The target was a DUF503 domain-containing protein from a Clostridiales bacterium. Its binding site comprised one face of a helix and a neighbouring strand, and the binder was a nanobody of 114 residues. All structures and binding outcomes described here were computed, and none was measured.

Target sequence: MMHLLVVTASLRAPWCTSLKDKRSVVKPLVQKIRQQFNVSANESGHQDSHTMMEITIAGLSFDTASGDSLNEALYGFIQRNTQAEIIAWDAEYR

Starting nanobody: QVQLVESGGGLVQVGGSLRLSCVVSGSVSNILFIGWYRQAPGKRREMVADIFSSGNTEYAGSVKGRFTISRDNAKKTSYLQMNNVKPEDTGVYYCRLLGSSAYWGQGTQVTVSS

Here is the predicted structure of the unmutated complex.
Amino acid sequence: MMHLLVVTASLRAPWCTSLKDKRSVVKPLVQKIRQQFNVSANESGHQDSHTMMEITIAGLSFDTASGDSLNEALYGFIQRNTQAEIIAWDAEYR
Amino acid sequence: QVQLVESGGGLVQVGGSLRLSCVVSGSVSNILFIGWYRQAPGKRREMVADIFSSGNTEYAGSVKGRFTISRDNAKKTSYLQMNNVKPEDTGVYYCRLLGSSAYWGQGTQVTVSS
């Protein structure tokens, strides 16, 4: 039975002083997520904020255990691939 | 209101053991993990250990094999068992919870003396 994992991650980059600065943080991160994982990923919120960003990620998993592994791998990958602080992490199975 | 309160810090001799506790008060939904971070004087705060809601654990390489993270869901408490402590383990230890929001405790000092 397939599960759909949906992750909403909120991040903060306090050094950004413009939307251009923030996009230089979030766009490469989203690209790296798409390259590393078989998932859909997009910036999904805080588009008008200089320092805040929200990324939504969706991926299929065979079961809850593999979904939990994907969730944890996504967290670890994002943490290692940005200087921005992860300030919220919401994971659902749909 | 969510609060994280650390306890159990103090002075410990090299090679000794110490157990830290983090009590979570309030309600938090969709918890990814509860974890421990530390900050030594003049250094950046670093991850020590995480325990995910799944029960999986992750450790910094410098503490692997010496420290153990655990939790008691009934008491809403995370523990960090520190064994065979080294001078490099000296610092302020912070509890962190990440879920629908991020929360930090105020920290507890651990000092390793020779």
């Amino acid at each position: 039975m397939m599960h759909l994992l949906v992750v909403t991650a909120s991040l903060r980059a306090p050094w950004c002083t413009s939307l251009k600065d923030k996009r230089s943080v979030v766009k490469p991160l989203v690209q790296k997520i798409r390259q590393q994982f078989n998932v859909s990923a997009n910036e999904s919120g805080h588009q008008d904020s200089h320092t805040m960003m929200e990324i939504t990620i969706a991926g299929l998993s065979f079961d809850t255990a593999s979904g939990d592994s994907l969730n944890e791998a996504l967290y670890g990958f994002i943490q290692r691939n940005t200087q921005a602080e992860i300030i919220a992490w919401d994971a659902e199975y749909r | 209101q969510v609060q994280l309160v650390e306890s159990g810090g103090g002075l410990v001799q090299v090679g000794g053991s110490l157990r830290l506790s983090c009590v979570v008060s309030g309600s938090v939904s969709n918890i990814l993990f509860i974890g421990w971070y530390r900050q030594a004087p003049g250094k950046r705060r670093e991850m020590v250990a995480d325990i995910f809601s799944s029960g999986n654990t992750e450790y910094a390489g410098s503490v692997k094999g010496r420290f153990t993270i655990s939790r008691d869901n009934a008491k809403k408490t995370s523990y960090l068992q520190m064994n065979n402590v080294k001078p490099e383990d000296t610092g302020v230890y912070y509890c962190r919870l990440l879920g629908s929001s991020a929360y930090w405790g105020q920290g507890t000092q651990v000092t390793v003396s020779s």

Numbering runs sequentially along each chain and follows no antibody scheme. In the starting model, the binder's Leu32, Phe33, Phe52 and Leu98 gathered around Tyr75 of the target helix, while Ser54 and Asn56 of CDR2 hydrogen-bonded to target Glu72. CDR3 lay along the strand, with Gly99 and Ala102 making main-chain hydrogen bonds to target Trp89 and Ile87, respectively. Each trial was built on the best design so far and compared with it.

In trial 1, with p.Leu98Tyr, predicted binding went down sharply. Leu98 of CDR3 had sat between target Tyr75 and the strand from Ile86 to Trp89, and the tyrosine variant could not be placed reliably. A long, rigid ring with a polar tip probably did not fit that largely hydrophobic space. Leucine stayed.

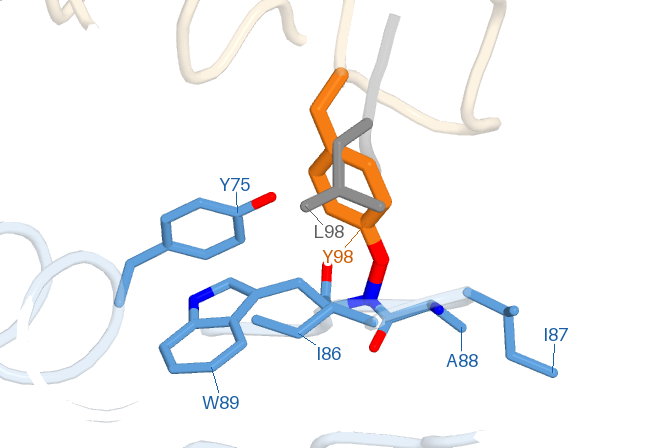
The p.Leu98Tyr substitution, with the old side chain in gray, the new one in orange, and target Tyr75, Ile86, Ile87, Ala88 and Trp89 in blue. Here and below, any dashes link polar atoms that lie close in one sampled model; the text goes by what most predictions agree on, which may be fewer bonds.

When p.Leu32Phe was made in trial 2, the modelled affinity climbed. The CDR1 leucine had rested against target Tyr75 and Trp89; phenylalanine kept both and also reached Asn71 and Glu72 on the helix. The broader ring apparently covered more of this aromatic patch. The binder's Asn56 also settled against target Glu72, and the variant became the best design so far.

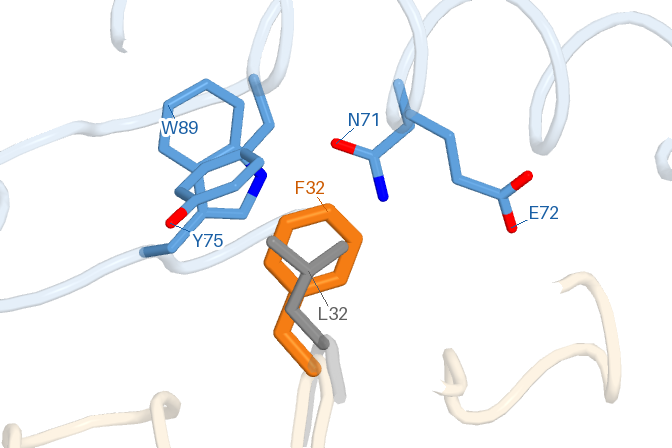
The p.Leu32Phe substitution beside target Asn71, Glu72, Tyr75 and Trp89.

With p.Asp50Gly/p.Ser54Asp in trial 3, the binder's predicted hold loosened greatly. In CDR2, Asp50 had made no lasting contact, whereas Ser54 had lain against target Asp68 and hydrogen-bonded to Glu72. No dependable complex emerged. Repulsion between the new aspartate and those target acids was a plausible cause, although glycine might also have made CDR2 too flexible. Neither substitution was kept.

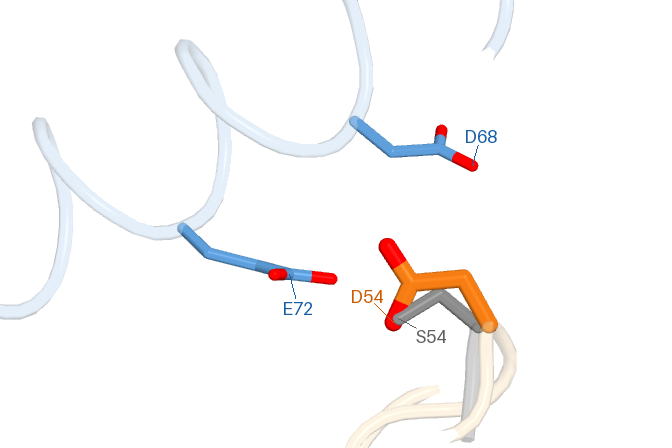
The p.Ser54Asp substitution, overlaid on the earlier pose, with target Asp68 and Glu72.

The p.Phe33Ala/p.Ser54Asn/p.Glu58Tyr variant of trial 4 was expected to bind far less tightly than the best design so far. It removed a CDR1 ring from target Tyr75, enlarged the serine beside target Asp68 and Glu72, and put a bulky ring at a CDR2 position that had no regular partner. Its placement was too uncertain to show which change mattered, and it was dropped.

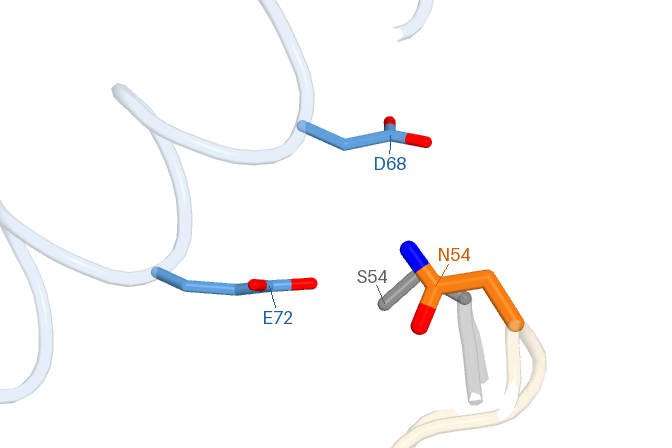
The p.Ser54Asn substitution, superposed on the earlier pose, near target Asp68 and Glu72.

In silico, p.Asp50Tyr/p.Leu98Phe lowered affinity severely in trial 5. The binder no longer found a well-defined position and was set aside. As in trial 1, a ring had replaced the leucine lodged between target Tyr75 and the strand, suggesting that bulk was a problem even without a hydroxyl. The tyrosine at the previously unengaged position 50 could also have contributed.

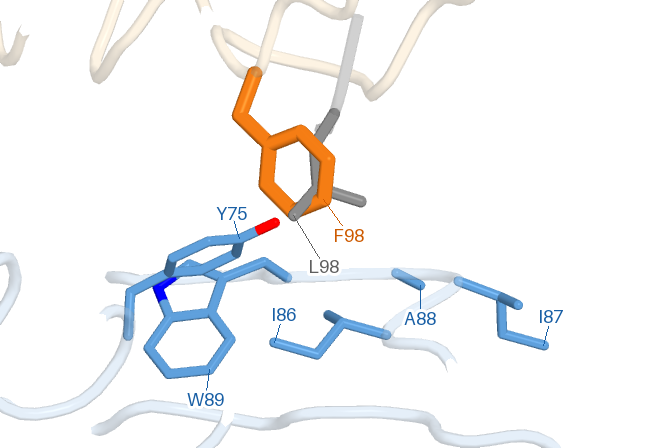
The p.Leu98Phe substitution with target Tyr75 and the strand from Ile86 to Trp89.

In trial 6, with p.Phe52Leu/p.Ser54Glu, computed binding fell steeply. Both CDR2 residues had engaged target Glu72, Phe52 by packing and Ser54 through a hydrogen bond. The variant gave no trustworthy arrangement and was discarded. It had lost a flat packing surface and again brought a carboxylate towards target Asp68 and Glu72, either of which might have been costly.

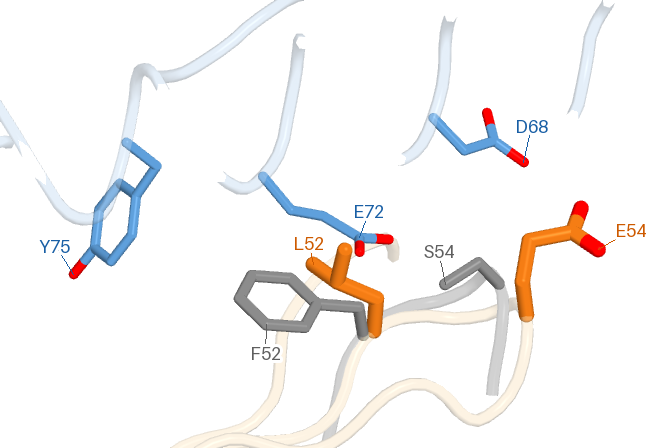
The p.Phe52Leu/p.Ser54Glu substitutions, overlaid on the earlier pose, with target Asp68, Glu72 and Tyr75.

When p.Phe32Val/p.Leu98Phe/p.Gly99Trp was made in trial 7, predicted affinity dropped a long way. The model could not settle on a binding mode, and each change was suspect. Valine was probably too short to span target Asn71, Tyr75 and Trp89 as Phe32 had, position 98 again carried a ring, and tryptophan may have crowded Gly99's main-chain pairing with target Trp89. None went forward.

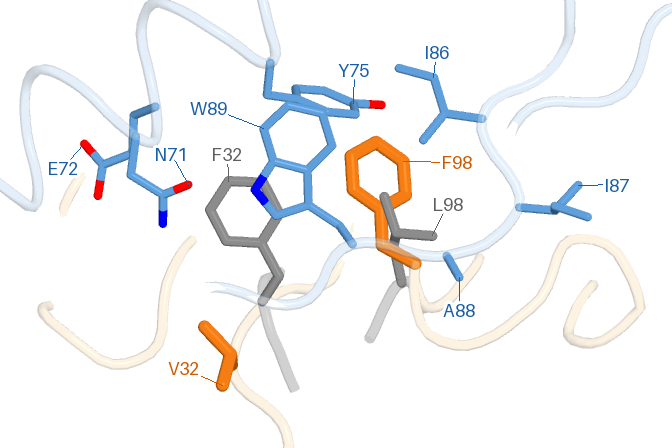
The p.Phe32Val/p.Leu98Phe substitutions, superposed on the earlier pose, with target Asn71, Glu72, Tyr75 and Ile86 to Trp89.

With p.Leu98Ile in trial 8, the modelled hold on the target loosened markedly. Isoleucine still met target Tyr75, Ala88 and Trp89 but lost Ile86 and Ile87, and a new salt bridge from the binder's Arg96 to target Glu85 did not compensate. Because the two side chains are isomers, shape was the likely explanation: branching nearer the backbone seemed to leave part of the strand uncovered. Leucine was retained.

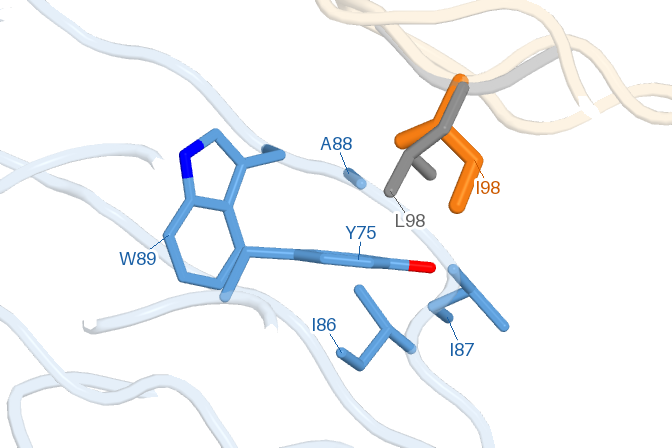
The p.Leu98Ile substitution beside target Tyr75, Ile86, Ile87, Ala88 and Trp89.

The p.Arg96Lys variant of trial 9 was predicted to bind about as well as the best design so far. Arg96 of CDR3 had hydrogen-bonded to target Tyr75 and the backbone of Ile86, while lysine only brushed them. Those bonds perhaps contributed little net energy, or the conserved positive charge sufficed. With no clear gain, arginine remained.

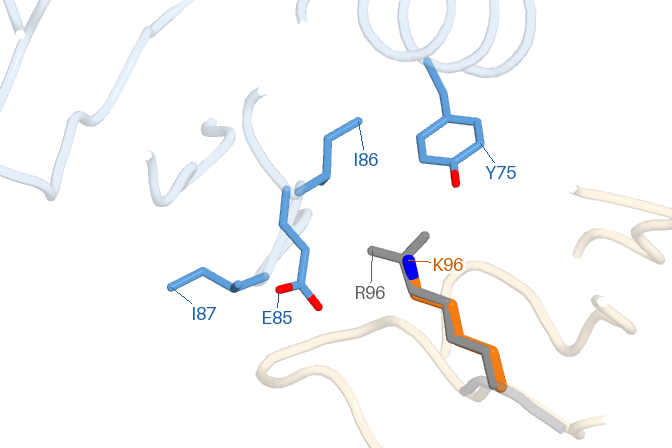
The p.Arg96Lys substitution with target Tyr75, Glu85, Ile86 and Ile87.

In the calculations for trial 10, p.Asn30Lys/p.Ser100Arg raised affinity. Asn30 of CDR1, initially hydrogen-bonded to target Asp90, had by now only a glancing contact there, and Ser100 of CDR3 merely skimmed target Ala88 and Trp89. Both new side chains formed salt bridges with Asp90. Arg100 also lay against it, and Lys30 hydrogen-bonded to the backbone of target Ala91. Long, basic residues appeared to suit this acidic end of the strand, and the pair was carried forward with the credit undivided.

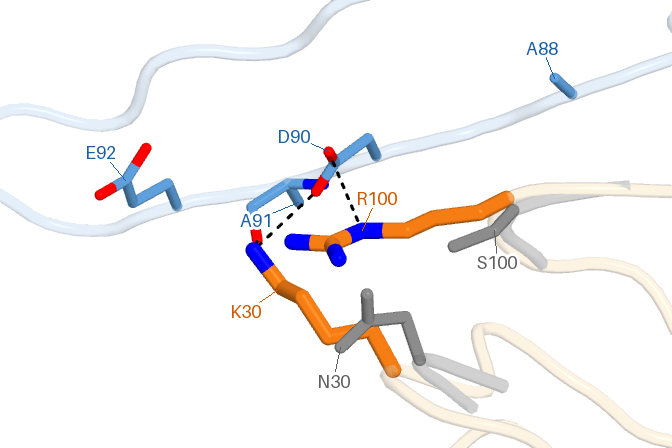
The p.Asn30Lys/p.Ser100Arg substitutions beside target Ala88, Asp90, Ala91 and Glu92.

In trial 11, with p.Phe52Glu/p.Ser101Tyr, predicted binding went down heavily. The ring that had leaned on target Glu72 became a like charge, which presumably invited repulsion. Meanwhile, a tyrosine replaced the small CDR3 serine that had grazed target Ile87 and Ala88, possibly crowding the strand. No reliable structure was available to separate these ideas, and the pair was rejected.

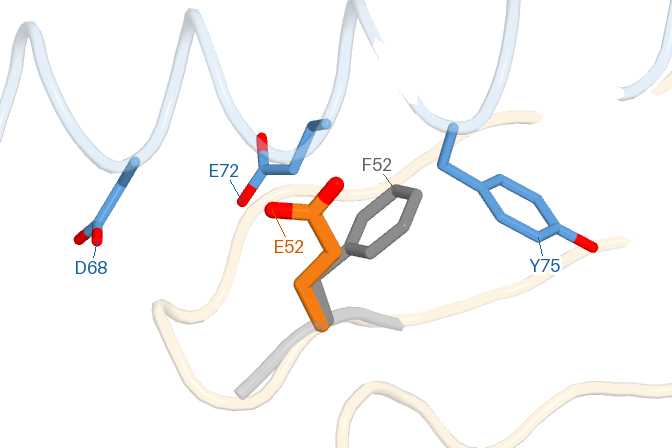
The p.Phe52Glu substitution, overlaid on the earlier pose, with target Asp68, Glu72 and Tyr75.

When p.Phe33Ser/p.Gly99Tyr/p.Arg100His was made in trial 12, computed affinity slid a long way. Ser33 kept little of the ring's contact with target Tyr75. Tyr99 lost the main-chain bond to target Trp89, which passed to His100, and histidine offered target Asp90 a hydrogen bond in place of a salt bridge. The binder shifted, gaining framework contacts with target Trp15, Gln79 and Glu85 but breaking Lys30's links to Asp90 and Ala91. Tyrosine may have pushed CDR3 out of register. The variant was not kept.

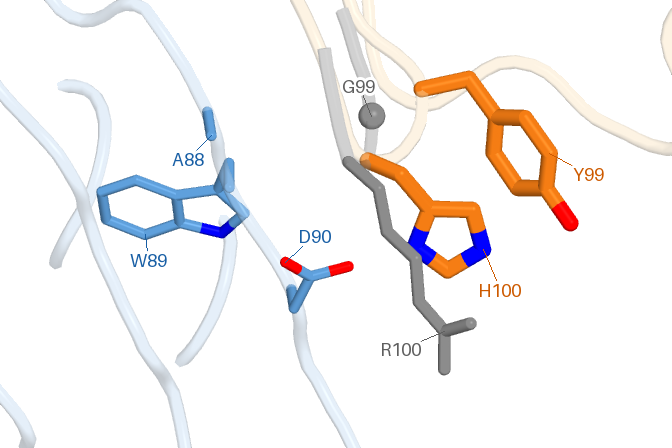
The p.Gly99Tyr/p.Arg100His substitutions with target Ala88, Trp89 and Asp90.

With p.Lys30Asn/p.Ile34Val/p.Glu58Leu in trial 13, the predicted hold loosened. Asn30 gave up lysine's salt bridge to target Asp90 and its bond to Ala91. Position 34 of CDR1 stayed out of the interface, and Leu58 only just reached target Tyr75. The binder's Tyr37 and Phe52 gained contacts with that tyrosine, but the loss of lysine probably outweighed them, and the best design so far stood.

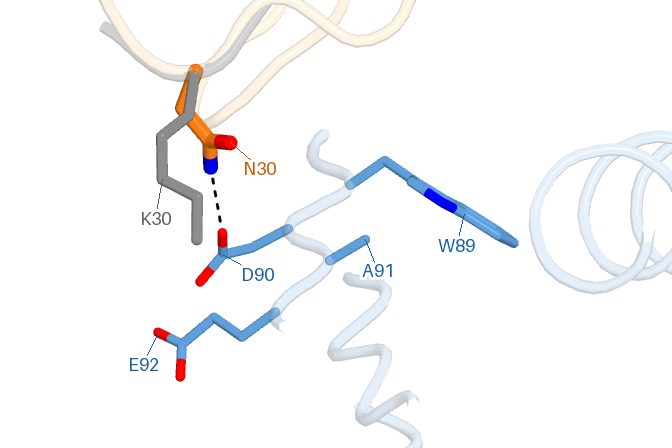
The p.Lys30Asn substitution near target Trp89, Asp90, Ala91 and Glu92.

The p.Ser29Arg/p.Lys30Asn variant of trial 14 was expected to bind less tightly than the best design so far. Asn30 managed a hydrogen bond to target Asp90 where lysine had made an ion pair, and Arg29, like the serine before it, found no stable partner. The binder's Arg96 also lost its bond to target Tyr75. Moving the positive charge one place along CDR1 apparently wasted it, so Lys30 stayed.

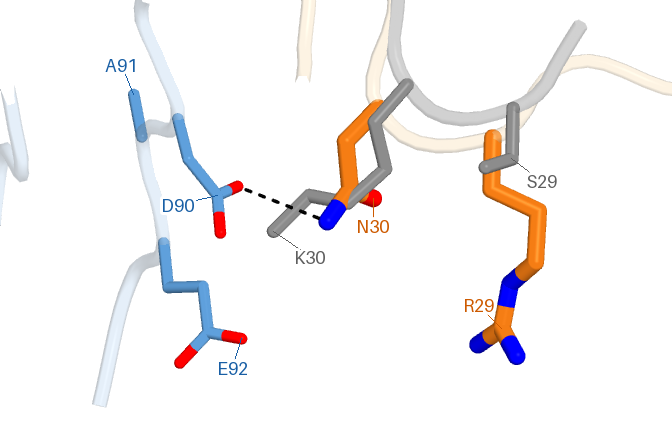
The p.Ser29Arg/p.Lys30Asn substitutions with target Asp90, Ala91 and Glu92.

In silico, p.Phe52His/p.Arg96Ile/p.Gly99Phe greatly reduced affinity in trial 15. The nanobody adopted a different orientation, in which His52 hardly met target Glu72, Ile96 lacked arginine's bonds to target Tyr75 and Ile86, and Phe99 no longer paired with target Trp89. This fitted a need for glycine at position 99, though it did not isolate one. All three substitutions were abandoned.

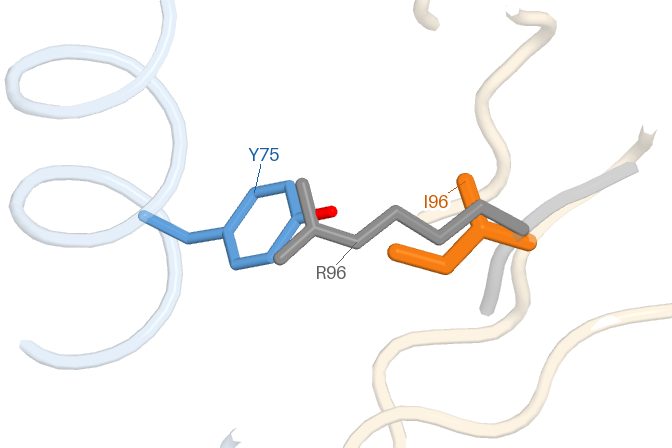
The p.Arg96Ile substitution beside target Tyr75, with the old binder superposed on the new pose.

In trial 16, with p.Phe32Ser/p.Asn56Lys, modelled binding fell sharply. Serine lost the ring's packing against target Asn71, Glu72, Tyr75 and Trp89. Lys56, despite its complementary charge, scarcely engaged Glu72, to which asparagine had hydrogen-bonded. The binder moved, picking up target Trp15 and Gln79 while losing the salt bridge from Lys30 to Asp90. Uncovering the aromatic patch was a likely contributor, and neither change survived.

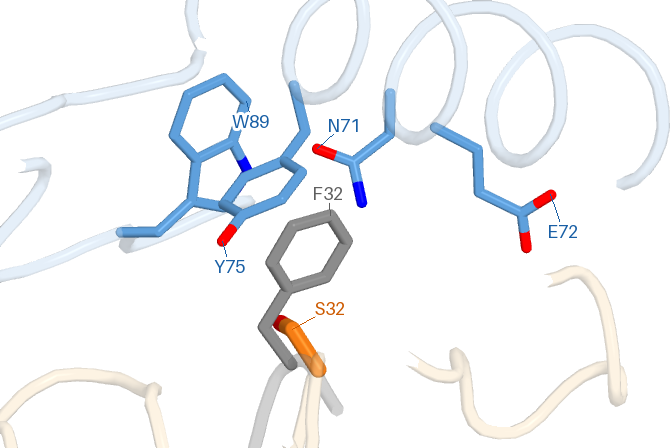
The p.Phe32Ser substitution with target Asn71, Glu72, Tyr75 and Trp89.

When p.Phe32Leu/p.Ser54Lys/p.Gly99Val was made in trial 17, predicted affinity plunged. No convincing complex formed, and the variant was dropped. It undid the gain of trial 2, put a branched residue where glycine had paired with target Trp89, and replaced the serine beside target Asp68 and Glu72 with lysine. Any attraction to those acids was evidently insufficient, and lysine may simply have been too long.

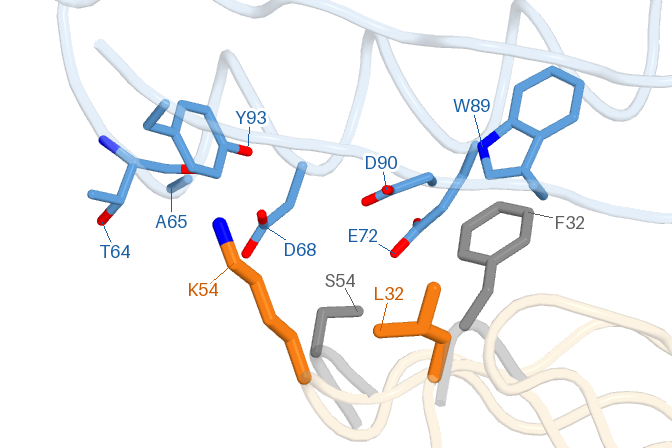
The p.Phe32Leu/p.Ser54Lys substitutions, overlaid on the earlier pose, with target residues including Asp68, Glu72, Trp89 and Asp90.

With p.Phe33Ala/p.Ser53Arg/p.Glu58Leu in trial 18, the computed hold on the target tightened. Ala33 gave up target Tyr75, and position 53 of CDR2 remained without a partner, but Leu58 lay across target Tyr75, Gly76 and Gln79, where glutamate had made no lasting contact. Framework residues Tyr37, Arg44 and Arg45 engaged target Gln79, Trp15 and Glu85, respectively, at the cost of some packing on Asp68 and Glu72. Since Leu58 had hardly reached the helix in trial 13, removing Phe33 may have let this face come closer, although no variant tested that alone. The three substitutions were kept together.

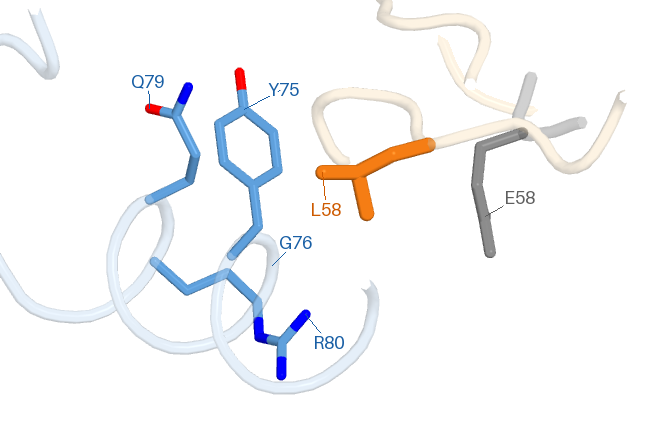
The p.Glu58Leu substitution beside target Tyr75, Gly76, Gln79 and Arg80.

The best design overall thus carried p.Asn30Lys/p.Leu32Phe/p.Phe33Ala/p.Ser53Arg/p.Glu58Leu/p.Ser100Arg. Its interface was modelled with confidence, and it was predicted to bind far better than the starting nanobody.

Final nanobody: QVQLVESGGGLVQVGGSLRLSCVVSGSVSKIFAIGWYRQAPGKRREMVADIFRSGNTLYAGSVKGRFTISRDNAKKTSYLQMNNVKPEDTGVYYCRLLGRSAYWGQGTQVTVSS

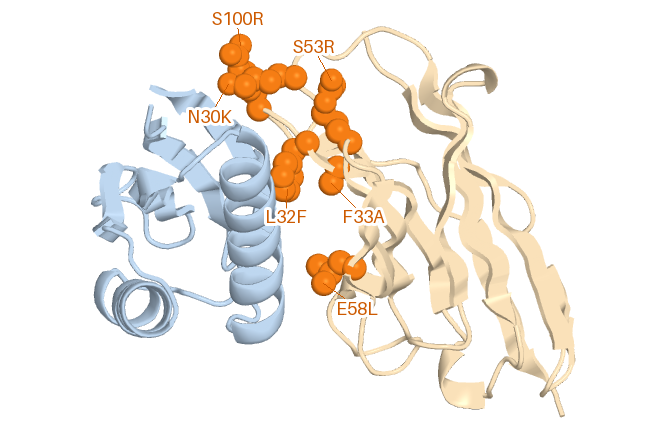
The whole final complex, with the target in pale blue, the binder in pale orange, and side chains that differ from the start as orange spheres.

Taken together, the predictions favoured a well-fitted hydrophobic centre over target Tyr75 and Trp89, with phenylalanine at binder position 32 and leucine, specifically, at 98. Along the target strand, they favoured main-chain pairing through Gly99 and Ala102, with long, basic side chains at 30 and 100 reaching Asp90. On the target helix, the preferred design met Glu72 with a ring at 52 and small, neutral hydrogen-bonding residues at 54 and 56. It also combined leucine at 58 with alanine at 33 and arginine at 53, and in that setting the framework joined the interface. Position 96 accepted either arginine or lysine.

The predictions argued most directly against tyrosine or isoleucine at binder position 98. On the weaker evidence of combined substitutions, they also argued against bulk at 99, a small residue at 32, the loss of lysine at 30, and acids at 52 or 54, facing the target's Asp68 and Glu72.